# Substitutions in a nanobody designed against an ArsR family regulator

The target was an ArsR family transcriptional regulator from Actinomycetes.

Target sequence: MDESHLLAVVNARHLVDDLQTIRRGWESKITARRNSAVHRVADLLIKHPVINAQLVSDQLHIAIGNVYRYLDPLVEARIIVELTDQGRNRAWRSPEVLSALDAFTERAGRRALFA

Starting nanobody, numbered sequentially along the chain: DVQLVESGGGLVQAGGSLRLSCAASGFTSYLSVMYWGRQAPGKGREWVSGINNRGNITAYASSVKGRFTISRDNAKNTLYLQMNNLKPEDTALYYCVKKDLLLLILTGDESSSAYWGQGTQVTVSS

Computed backbone of the complex, before any changes:
């Protein structure tokens, strides 16, 4: 394995560690019951740090009318924030997950992104 | 389900310009990248230009740098390649590729993390 492949593996491992740390940190912030769909939305945010109600409904198989109920605790815990420039198509993002992905991009550089 | 459809190819005189489009559908991860490749008749595939999801990181093969510009419009989920000062050696089937880097990192499955378009033909006459 040459040096560039080793660096790519190390950078990917750092991202996985960051995401695991972020998800674990959310456990103390989420006040919902253990079996609530709120926890499934948190899991979804690791894979999709920008969401809307339709994505949550489709991915988690919950009625779209119930989605906001599960987003509210995450907004209150500051795990997600609403994107203000979307008008009538509301969307939310996870600043922590997006920051981890941006940091990965800076470490990895152009070569790892396009390899 | 990701689908990629290229358009904008055609016949053009040397020195001319073309703009290729790649319409994408399906979910896009934050760490996805897209690139253009090309394949001339009887030759291997050549990587041409790439762009990340945000559009702020681009790269070009040396053979096209300064002549080609990659861009994207995320509202339309569309990738573009502006090709200026075309040469006969640019004649090829141009195809777009989408790679989901986050899926690759989380699963380790390289083959399932990339999606390929069928391509659009560009022919540059002298």
């Amino acid at each position: 394995m040459d040096e560039s492949h080793l660096l790519a593996v190390v950078n990917a491992r750092h991202l996985v560690d960051d995401l695991q740390t972020i998800r674990r940190g959310w456990e103390s912030k989420i006040t919902a019951r253990r079996n609530s769909a709120v926890h499934r939305v948190a899991d979804l945010l690791i894979k999709h740090p920008v969401i809307n109600a339709q994505l949550v409904s489709d991915q988690l198989h919950i009625a779209i009318g119930n989605v906001y109920r599960y987003l509210d605790p995450l907004v209150e815990a500051r795990i997600i924030v609403e994107l203000t420039d979307q008008g009538r198509n509301r969307a939310w993002r996870s600043p922590e997950v997006l920051s981890a992905l941006d940091a990965f991009t800076e470490r990895a550089g152009r070569r790892a992104l396009f390899a | 389900d990701v689908q990629l459809v290229e358009s904008g190819g055609g016949l053009v005189q040397a020195g001319g310009s073309l703009r290729l489009s790649c319409a994408a559908s399906g979910f896009t991860s934050y760490l996805s990248v897209m690139y253009w490749g090309r394949q001339a008749p009887g030759k291997g595939r050549e990587w041409v230009s790439g762009i990340n999801n945000r559009g702020n990181i681009t790269a070009y093969a040396s053979s096209v740098k300064g002549r080609f510009t990659i861009s994207r419009d995320n509202a339309k989920n569309t990738l573009y390649l502006q090709m200026n000062n075309l040469k006969p050696e640019d004649t090829a089937l141009y195809y777009c590729v989408k790679k989901d880097l986050l899926l690759l990192i989380l699963t380790g499955d390289e083959s399932s993390s990339a999606y390929w378009g069928q391509g659009t033909q560009v022919t540059v006459s002298s």

Structures and outcomes alike were computed rather than measured, with the effect of each substitution inferred from the predicted interface.

## Round 1: Phe27 to Trp and Lys99 to Tyr

Changing binder Phe27 to Trp in CDR1 and Lys99 to Tyr in CDR3 weakened the modelled interaction. Phe27 had rested against target Leu55, and Lys99 had hydrogen-bonded to the backbone of target Ala115. The variant could not be placed reliably on the target, so its contacts were unknown, and either bulkier ring may have been responsible. The starting sequence remained the working design.

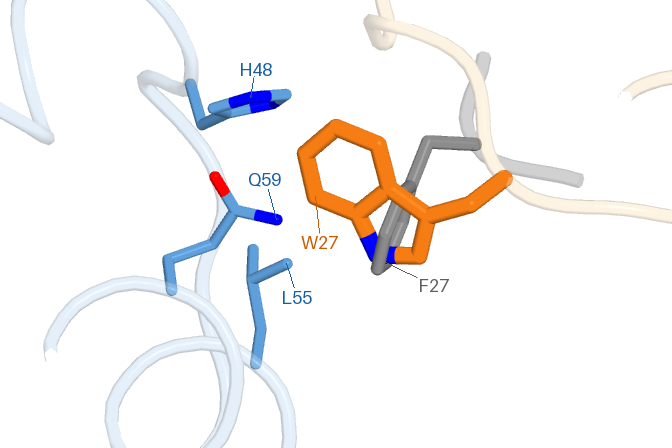
Phe27 to Trp, overlaid on the earlier pose near target His48, Leu55 and Gln59, with the old side chain gray, the new one orange and target residues blue. Here and below, any dashes link polar atoms that lie close in one sampled model; the text follows the consensus of the predictions, so the two can differ.

## Round 2: Ile51 to Val

Substituting binder Ile51 to Val in CDR2 left predicted affinity about the same. Both side chains only grazed target Phe114, so the missing methyl group probably contributed little to the interface. The substitution was not kept.

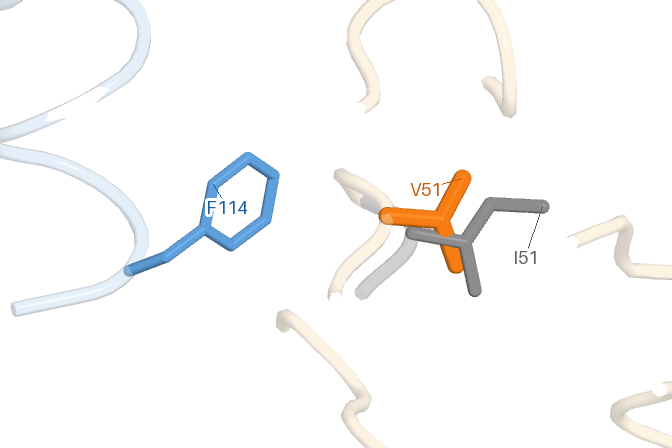
Ile51 to Val beside target Phe114.

## Round 3: Asn53 to Arg

With Asn53 to Arg in CDR2, the nanobody was predicted to bind more tightly. Asn53 had made no consistent contact, whereas the arginine lay against target Leu98 and formed a salt bridge with target Asp102. Its long aliphatic stem and charged tip appeared to suit this pairing of a hydrophobic and an acidic residue.

The pose also shifted. Binder Tyr30 left target Leu98, Leu101 and Asp102 for Val50, and binder Phe27 gained target Ile51 and Asn52. Arg53 entered the working design.

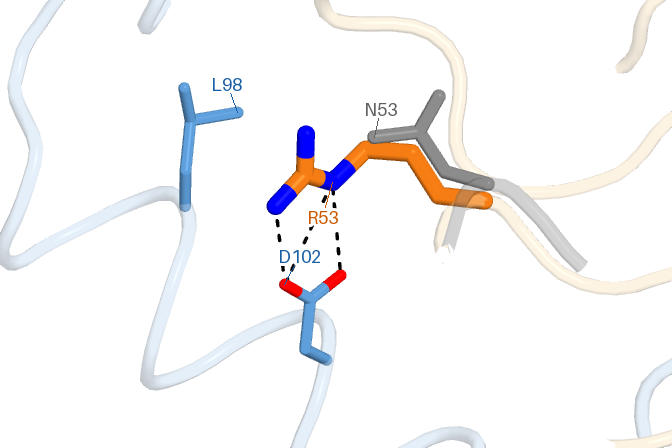
Asn53 to Arg near target Leu98 and Asp102, with the old binder overlaid on the new pose.

## Round 4: Tyr30 to Lys and Arg54 to Lys

The combination of Tyr30 to Lys in CDR1 and Arg54 to Lys in CDR2 came out behind in the prediction and was dropped. Binder Lys54 preserved the arginine's packing with target Asp102 and its salt bridge with Glu106. Lys30 lost the tyrosine's contact with target Val50 and found no stable partner, although binder Phe27 gained target Ala91. Loss of the ring was the likelier cause, but the substitutions were not separated.

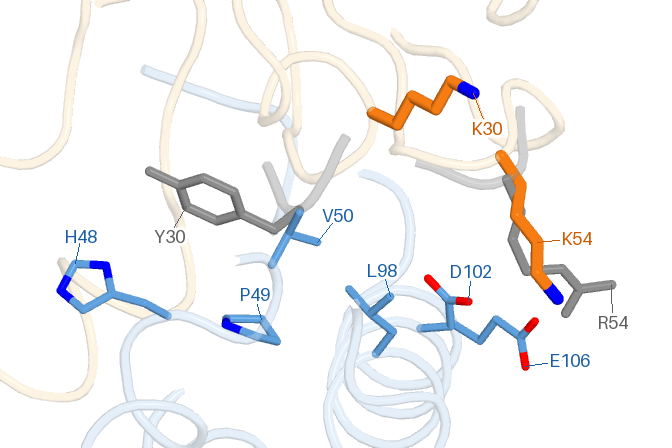
Tyr30 to Lys and Arg54 to Lys, with target Val50, Leu98, Asp102 and Glu106.

## Round 5: Val33 to Ile and Leu103 to Val

Val33 to Ile in CDR1, together with Leu103 to Val in CDR3, made no appreciable difference to the modelled interaction. Binder Ile33 kept target Leu113 and also reached Phe114, as did binder Ala59. The shorter Val103 gave up packing against target His48 and only brushed it and Lys47. Small gains and losses may have cancelled, and neither substitution was retained.

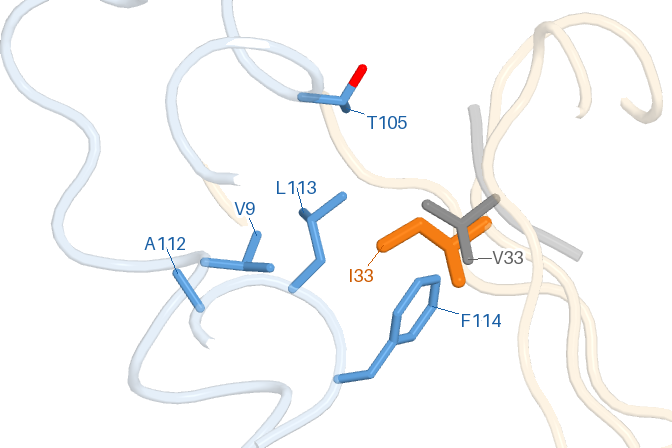
Val33 to Ile near target Thr105, Leu113 and Phe114.

## Round 6: Arg53 to Asn and Asn56 to Asp

Reverting Arg53 to Asn while changing Asn56 to Asp, both in CDR2, decreased predicted affinity. Binder position 53 lost target Leu98 and the salt bridge with Asp102, and position 56 lost its hydrogen bond to target Glu106, which an aspartate would be expected to repel. The pose shifted, returning binder Tyr30 to its original partners. The result agreed with round 3, though both substitutions may have contributed. The working design kept Arg53 and Asn56.

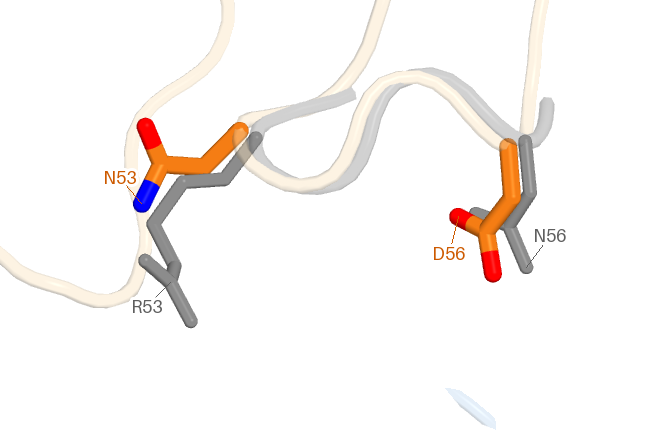
Arg53 to Asn and Asn56 to Asp, with the old binder overlaid on the new pose and no target residue close enough to draw.

## Round 7: Leu31 to Gly

Leu31 to Gly in CDR1 gave a better predicted binder and was carried forward. The leucine had contacted target Leu101 and Phe104 at the start but had no steady partner in the working design. Glycine only skimmed target Val50, Leu98 and Leu101, yet the adjacent binder Tyr30 gained target Arg93 and Leu98, while binder Phe27 lost target Val50 and Ile51. Removing the side chain may have given the loop the room or flexibility to seat Tyr30.

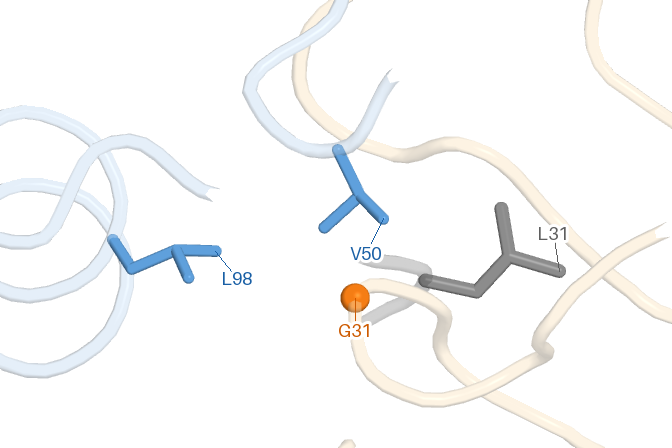
Leu31 to Gly beside target Val50 and Leu98.

## Round 8: Tyr35 to Glu and Leu102 to Ile

The modelled interaction became stronger with Tyr35 to Glu in CDR1 and Leu102 to Ile in CDR3. Binder Ile102 kept target Pro49 and Leu101 and exchanged Leu15 for Leu19 and Lys47, suggesting that its branching suited this largely hydrophobic patch. Glu35 lightly touched target Phe114, where the tyrosine had made no lasting contact.

Binder Val33 and Ala59 also gained target Phe114, although binder Lys99 lost its hydrogen bond to target Ala115. Neither substitution could be credited alone, and both joined the working design.

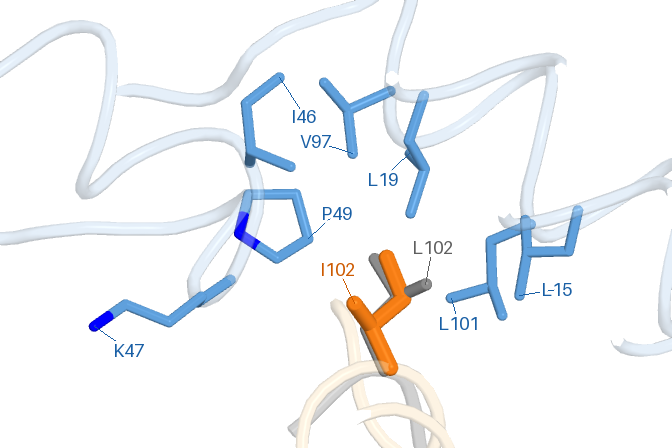
Leu102 to Ile among target Leu15, Leu19, Lys47, Pro49 and Leu101.

## Round 9: Gly31 to Val

After Gly31 to Val, the nanobody was predicted to bind more weakly. Valine formed no persistent contact of its own. Despite some gains elsewhere, binder Tyr30 lost target Arg93, Ile57 lost target Thr105 and Ile102 lost target Leu19. A branched residue may have restricted the loop arrangement that glycine allowed, and Gly31 stayed.

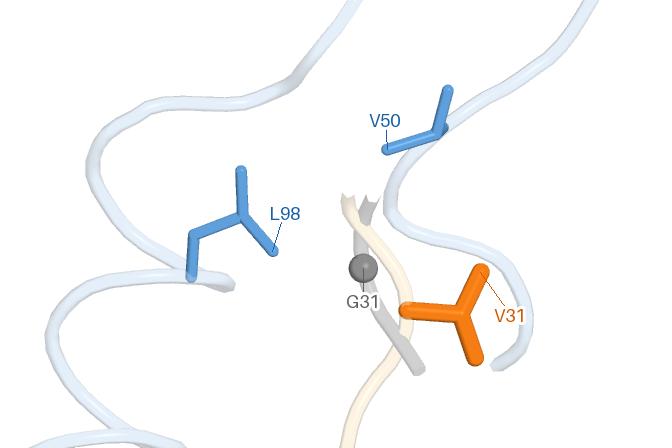
Gly31 to Val beside target Val50 and Leu98.

## Round 10: Gly31 to Trp

Gly31 to Trp produced a poorer predicted binder and was discarded. The indole did lie against target Pro49, Val50 and Leu101, but binder Tyr30 lost target Leu98 and Ile57 again lost target Thr105. Leucine, valine and tryptophan had each left Tyr30 less fully engaged than glycine did, which suggested that a side chain here cost its neighbors more than it supplied.

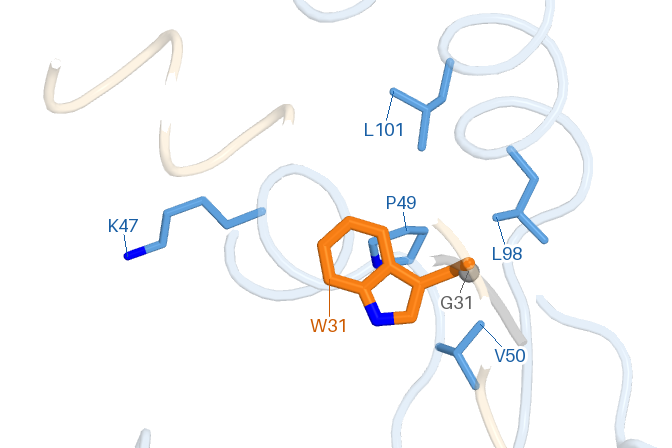
Gly31 to Trp near target Pro49, Val50, Leu98 and Leu101.

## Round 11: Tyr30 to Gly

Predicted affinity decreased on changing binder Tyr30 to Gly. The ring had packed against target Leu83, Arg93 and Leu98, whereas glycine scarcely reached Pro49 and Val50. Binder Phe27 picked up target Val50, Ile51 and Asn52, evidently without making up the loss. This single substitution supported a direct contribution from the tyrosine, which was retained.

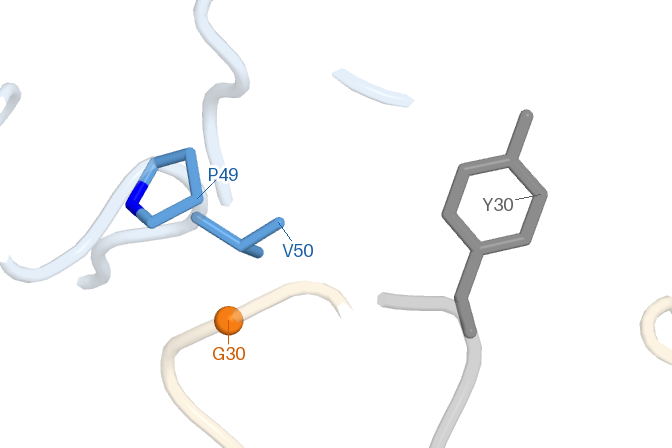
Tyr30 to Gly near target Pro49 and Val50, with the old binder overlaid on the new pose.

## Round 12: Tyr30 to Phe and Thr58 to Ser

Tyr30 to Phe in CDR1, paired with Thr58 to Ser in CDR2, fell behind the working design in the prediction. Binder Ser58 maintained the backbone hydrogen bond to target Arg110. Phe30 contacted target Val50 and Leu98 but no longer Leu83 or Arg93. The tyrosine hydroxyl may have helped orient the ring toward that arginine, although an effect of Ser58 could not be excluded. Neither substitution was kept.

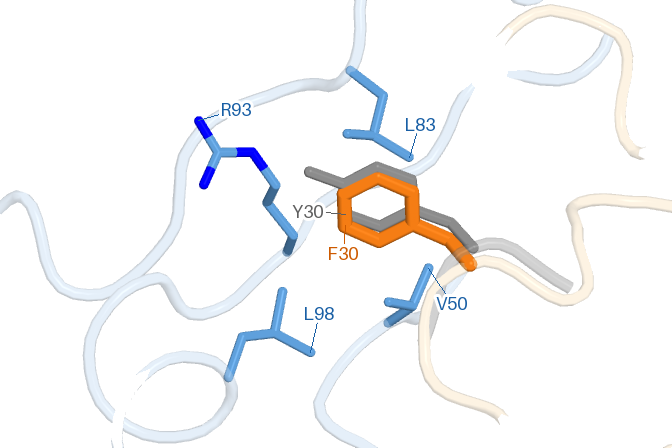
Tyr30 to Phe among target Val50, Leu83, Arg93 and Leu98.

## Round 13: Gly50 to Ser and Leu101 to Ser

Gly50 to Ser in CDR2 and Leu101 to Ser in CDR3 made the modelled interaction far weaker, and both were rejected. Binder Leu101 had sat against target Leu101 and Phe104, and Gly50 had lain just within reach of target Phe114. No dependable pose emerged for the variant. A small polar residue at binder position 101 would plausibly forfeit hydrophobic packing, while a side chain at position 50 might crowd target Phe114.

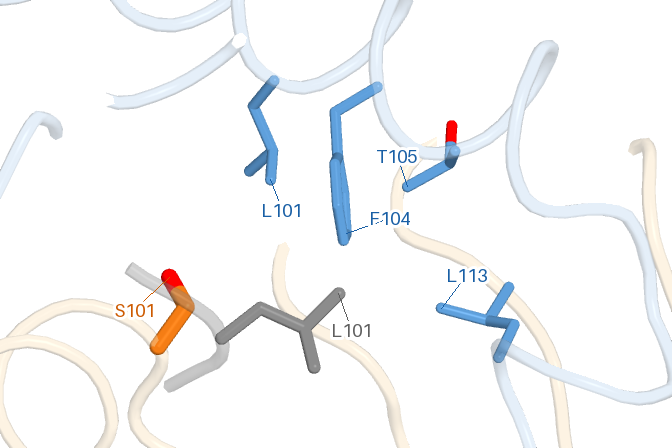
Leu101 to Ser, overlaid on the earlier pose near target Leu101, Phe104, Thr105 and Leu113.

## Round 14: Ile51 to Val

Binder Ile51 to Val, now made in the updated working design, again came out about level in the prediction. Contact with target Phe114 remained marginal, and a new contact between binder Ile57 and target Leu113 brought no evident benefit. The isoleucine stayed.

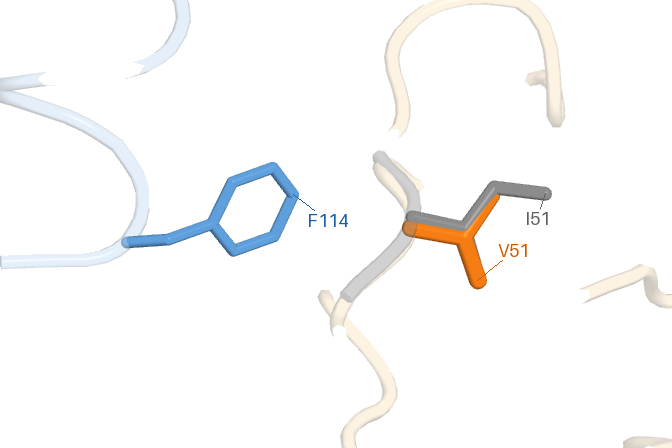
Ile51 to Val next to target Phe114.

## Round 15: Thr58 to Ile and Leu103 to Arg

Predicted affinity increased with Thr58 to Ile in CDR2 and Leu103 to Arg in CDR3, and both were adopted. The local contacts did not explain the gain. Binder Ile58 lost the backbone hydrogen bond to target Arg110, and Arg103 had no regular partner where leucine had brushed target Lys47 and His48. Binder Phe27 gained target Val50, Ile51 and Asn52, but the same contacts had accompanied a weaker prediction in round 11.

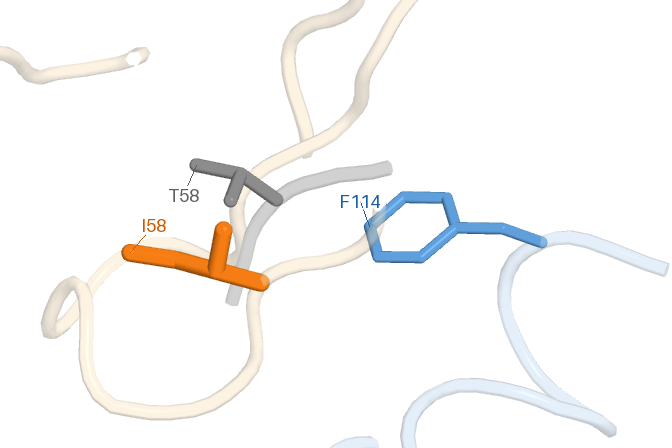
Thr58 to Ile with target Phe114.

## Round 16: Ile57 to Arg

Ile57 to Arg in CDR2 yielded a far poorer predicted binder and was not kept. The isoleucine had fitted against target Glu106, Gly109, Arg110 and Leu113. Arginine still touched Glu106 and Leu113 and added hydrogen bonds to the target backbone at Thr105, Glu106 and Ala108, but it lost Gly109 and Arg110. Binder Val33 also lost target Leu113. The new polar contacts apparently could not replace compact hydrophobic packing.

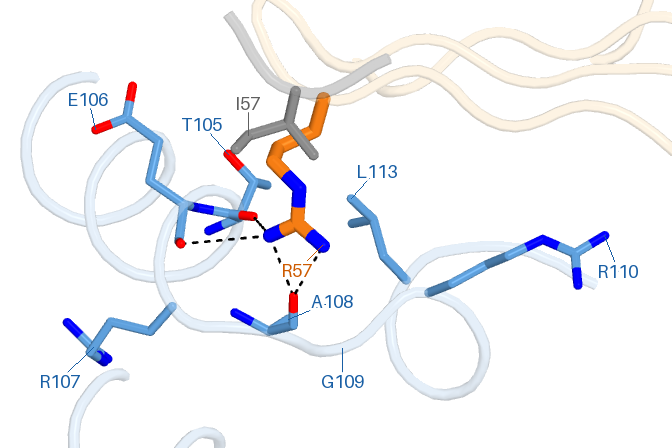
Ile57 to Arg beside target Thr105, Glu106, Ala108, Gly109, Arg110 and Leu113.

## Round 17: Gly50 to Arg and Ile57 to Glu

With Gly50 to Arg and Ile57 to Glu, both in CDR2, the nanobody was predicted to bind far more weakly. Its placement was too uncertain to assign contacts. Glutamate put a charge where isoleucine had packed, as arginine had in round 16, and the large Arg50 may have obstructed target Phe114. Their effects could not be separated, and the working design was unchanged.

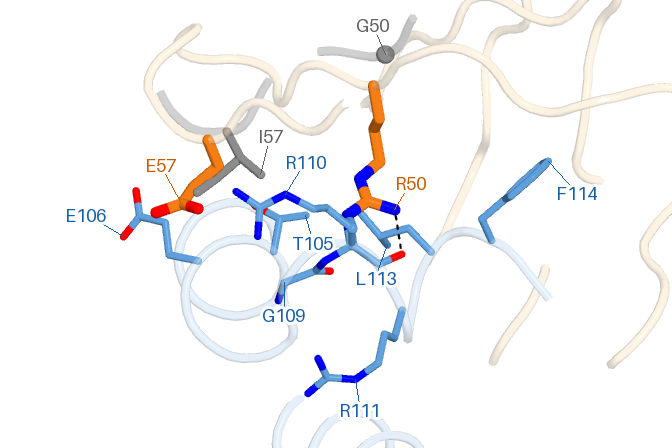
Ile57 to Glu and Gly50 to Arg, overlaid on the earlier pose near target Glu106, Arg110, Leu113 and Phe114.

## The resulting design and what the predictions favored

The best design was that of round 15, a far better predicted binder than the start, with a confidently modelled interface. It carried Leu31 to Gly, Tyr35 to Glu, Asn53 to Arg, Thr58 to Ile, Leu102 to Ile and Leu103 to Arg.

Final nanobody: DVQLVESGGGLVQAGGSLRLSCAASGFTSYGSVMEWGRQAPGKGREWVSGINRRGNIIAYASSVKGRFTISRDNAKNTLYLQMNNLKPEDTALYYCVKKDLIRLILTGDESSSAYWGQGTQVTVSS

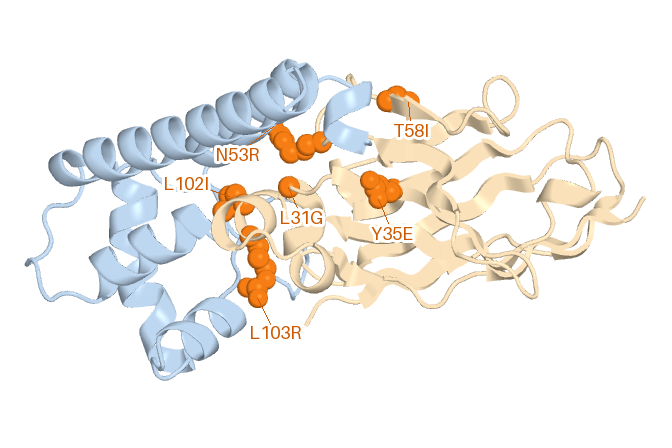
The whole final complex, with the target pale blue, the binder pale orange and side chains that differ from the start as orange spheres.

In CDR1, the predictions favored aromatic residues, with binder Phe27 against target Val50, Ile51, Asn52 and Leu55, and binder Tyr30 against target Val50, Leu83, Arg93 and Leu98. Glycine was preferred at position 31, probably because it let the tyrosine settle. In CDR2, they favored basic and polar residues facing the target's acids: Arg53 paired with target Asp102, while Arg54 and Asn56 engaged target Glu106.

Most of the remaining interface was hydrophobic. The compact binder Ile57 lay between target Glu106 and Leu113, and binder Val33, Trp47 and Ala59, joined by Glu35, surrounded target Phe114. In CDR3, the aliphatic Leu101, Ile102 and Ile105 together covered target Leu15, Lys47, Pro49, Leu101 and Phe104. The substitutions at binder positions 35, 58, 102 and 103 were supported only in pairs.

The predictions argued against a charge at binder position 57, bulk at 31 and loss of the tyrosine at 30. Less directly, paired substitutions cautioned against enlarging Gly50, making binder Leu101 polar or placing an acid at position 56. Added contacts at one position were not favored when they came at the expense of the packing of Tyr30 or Ile57.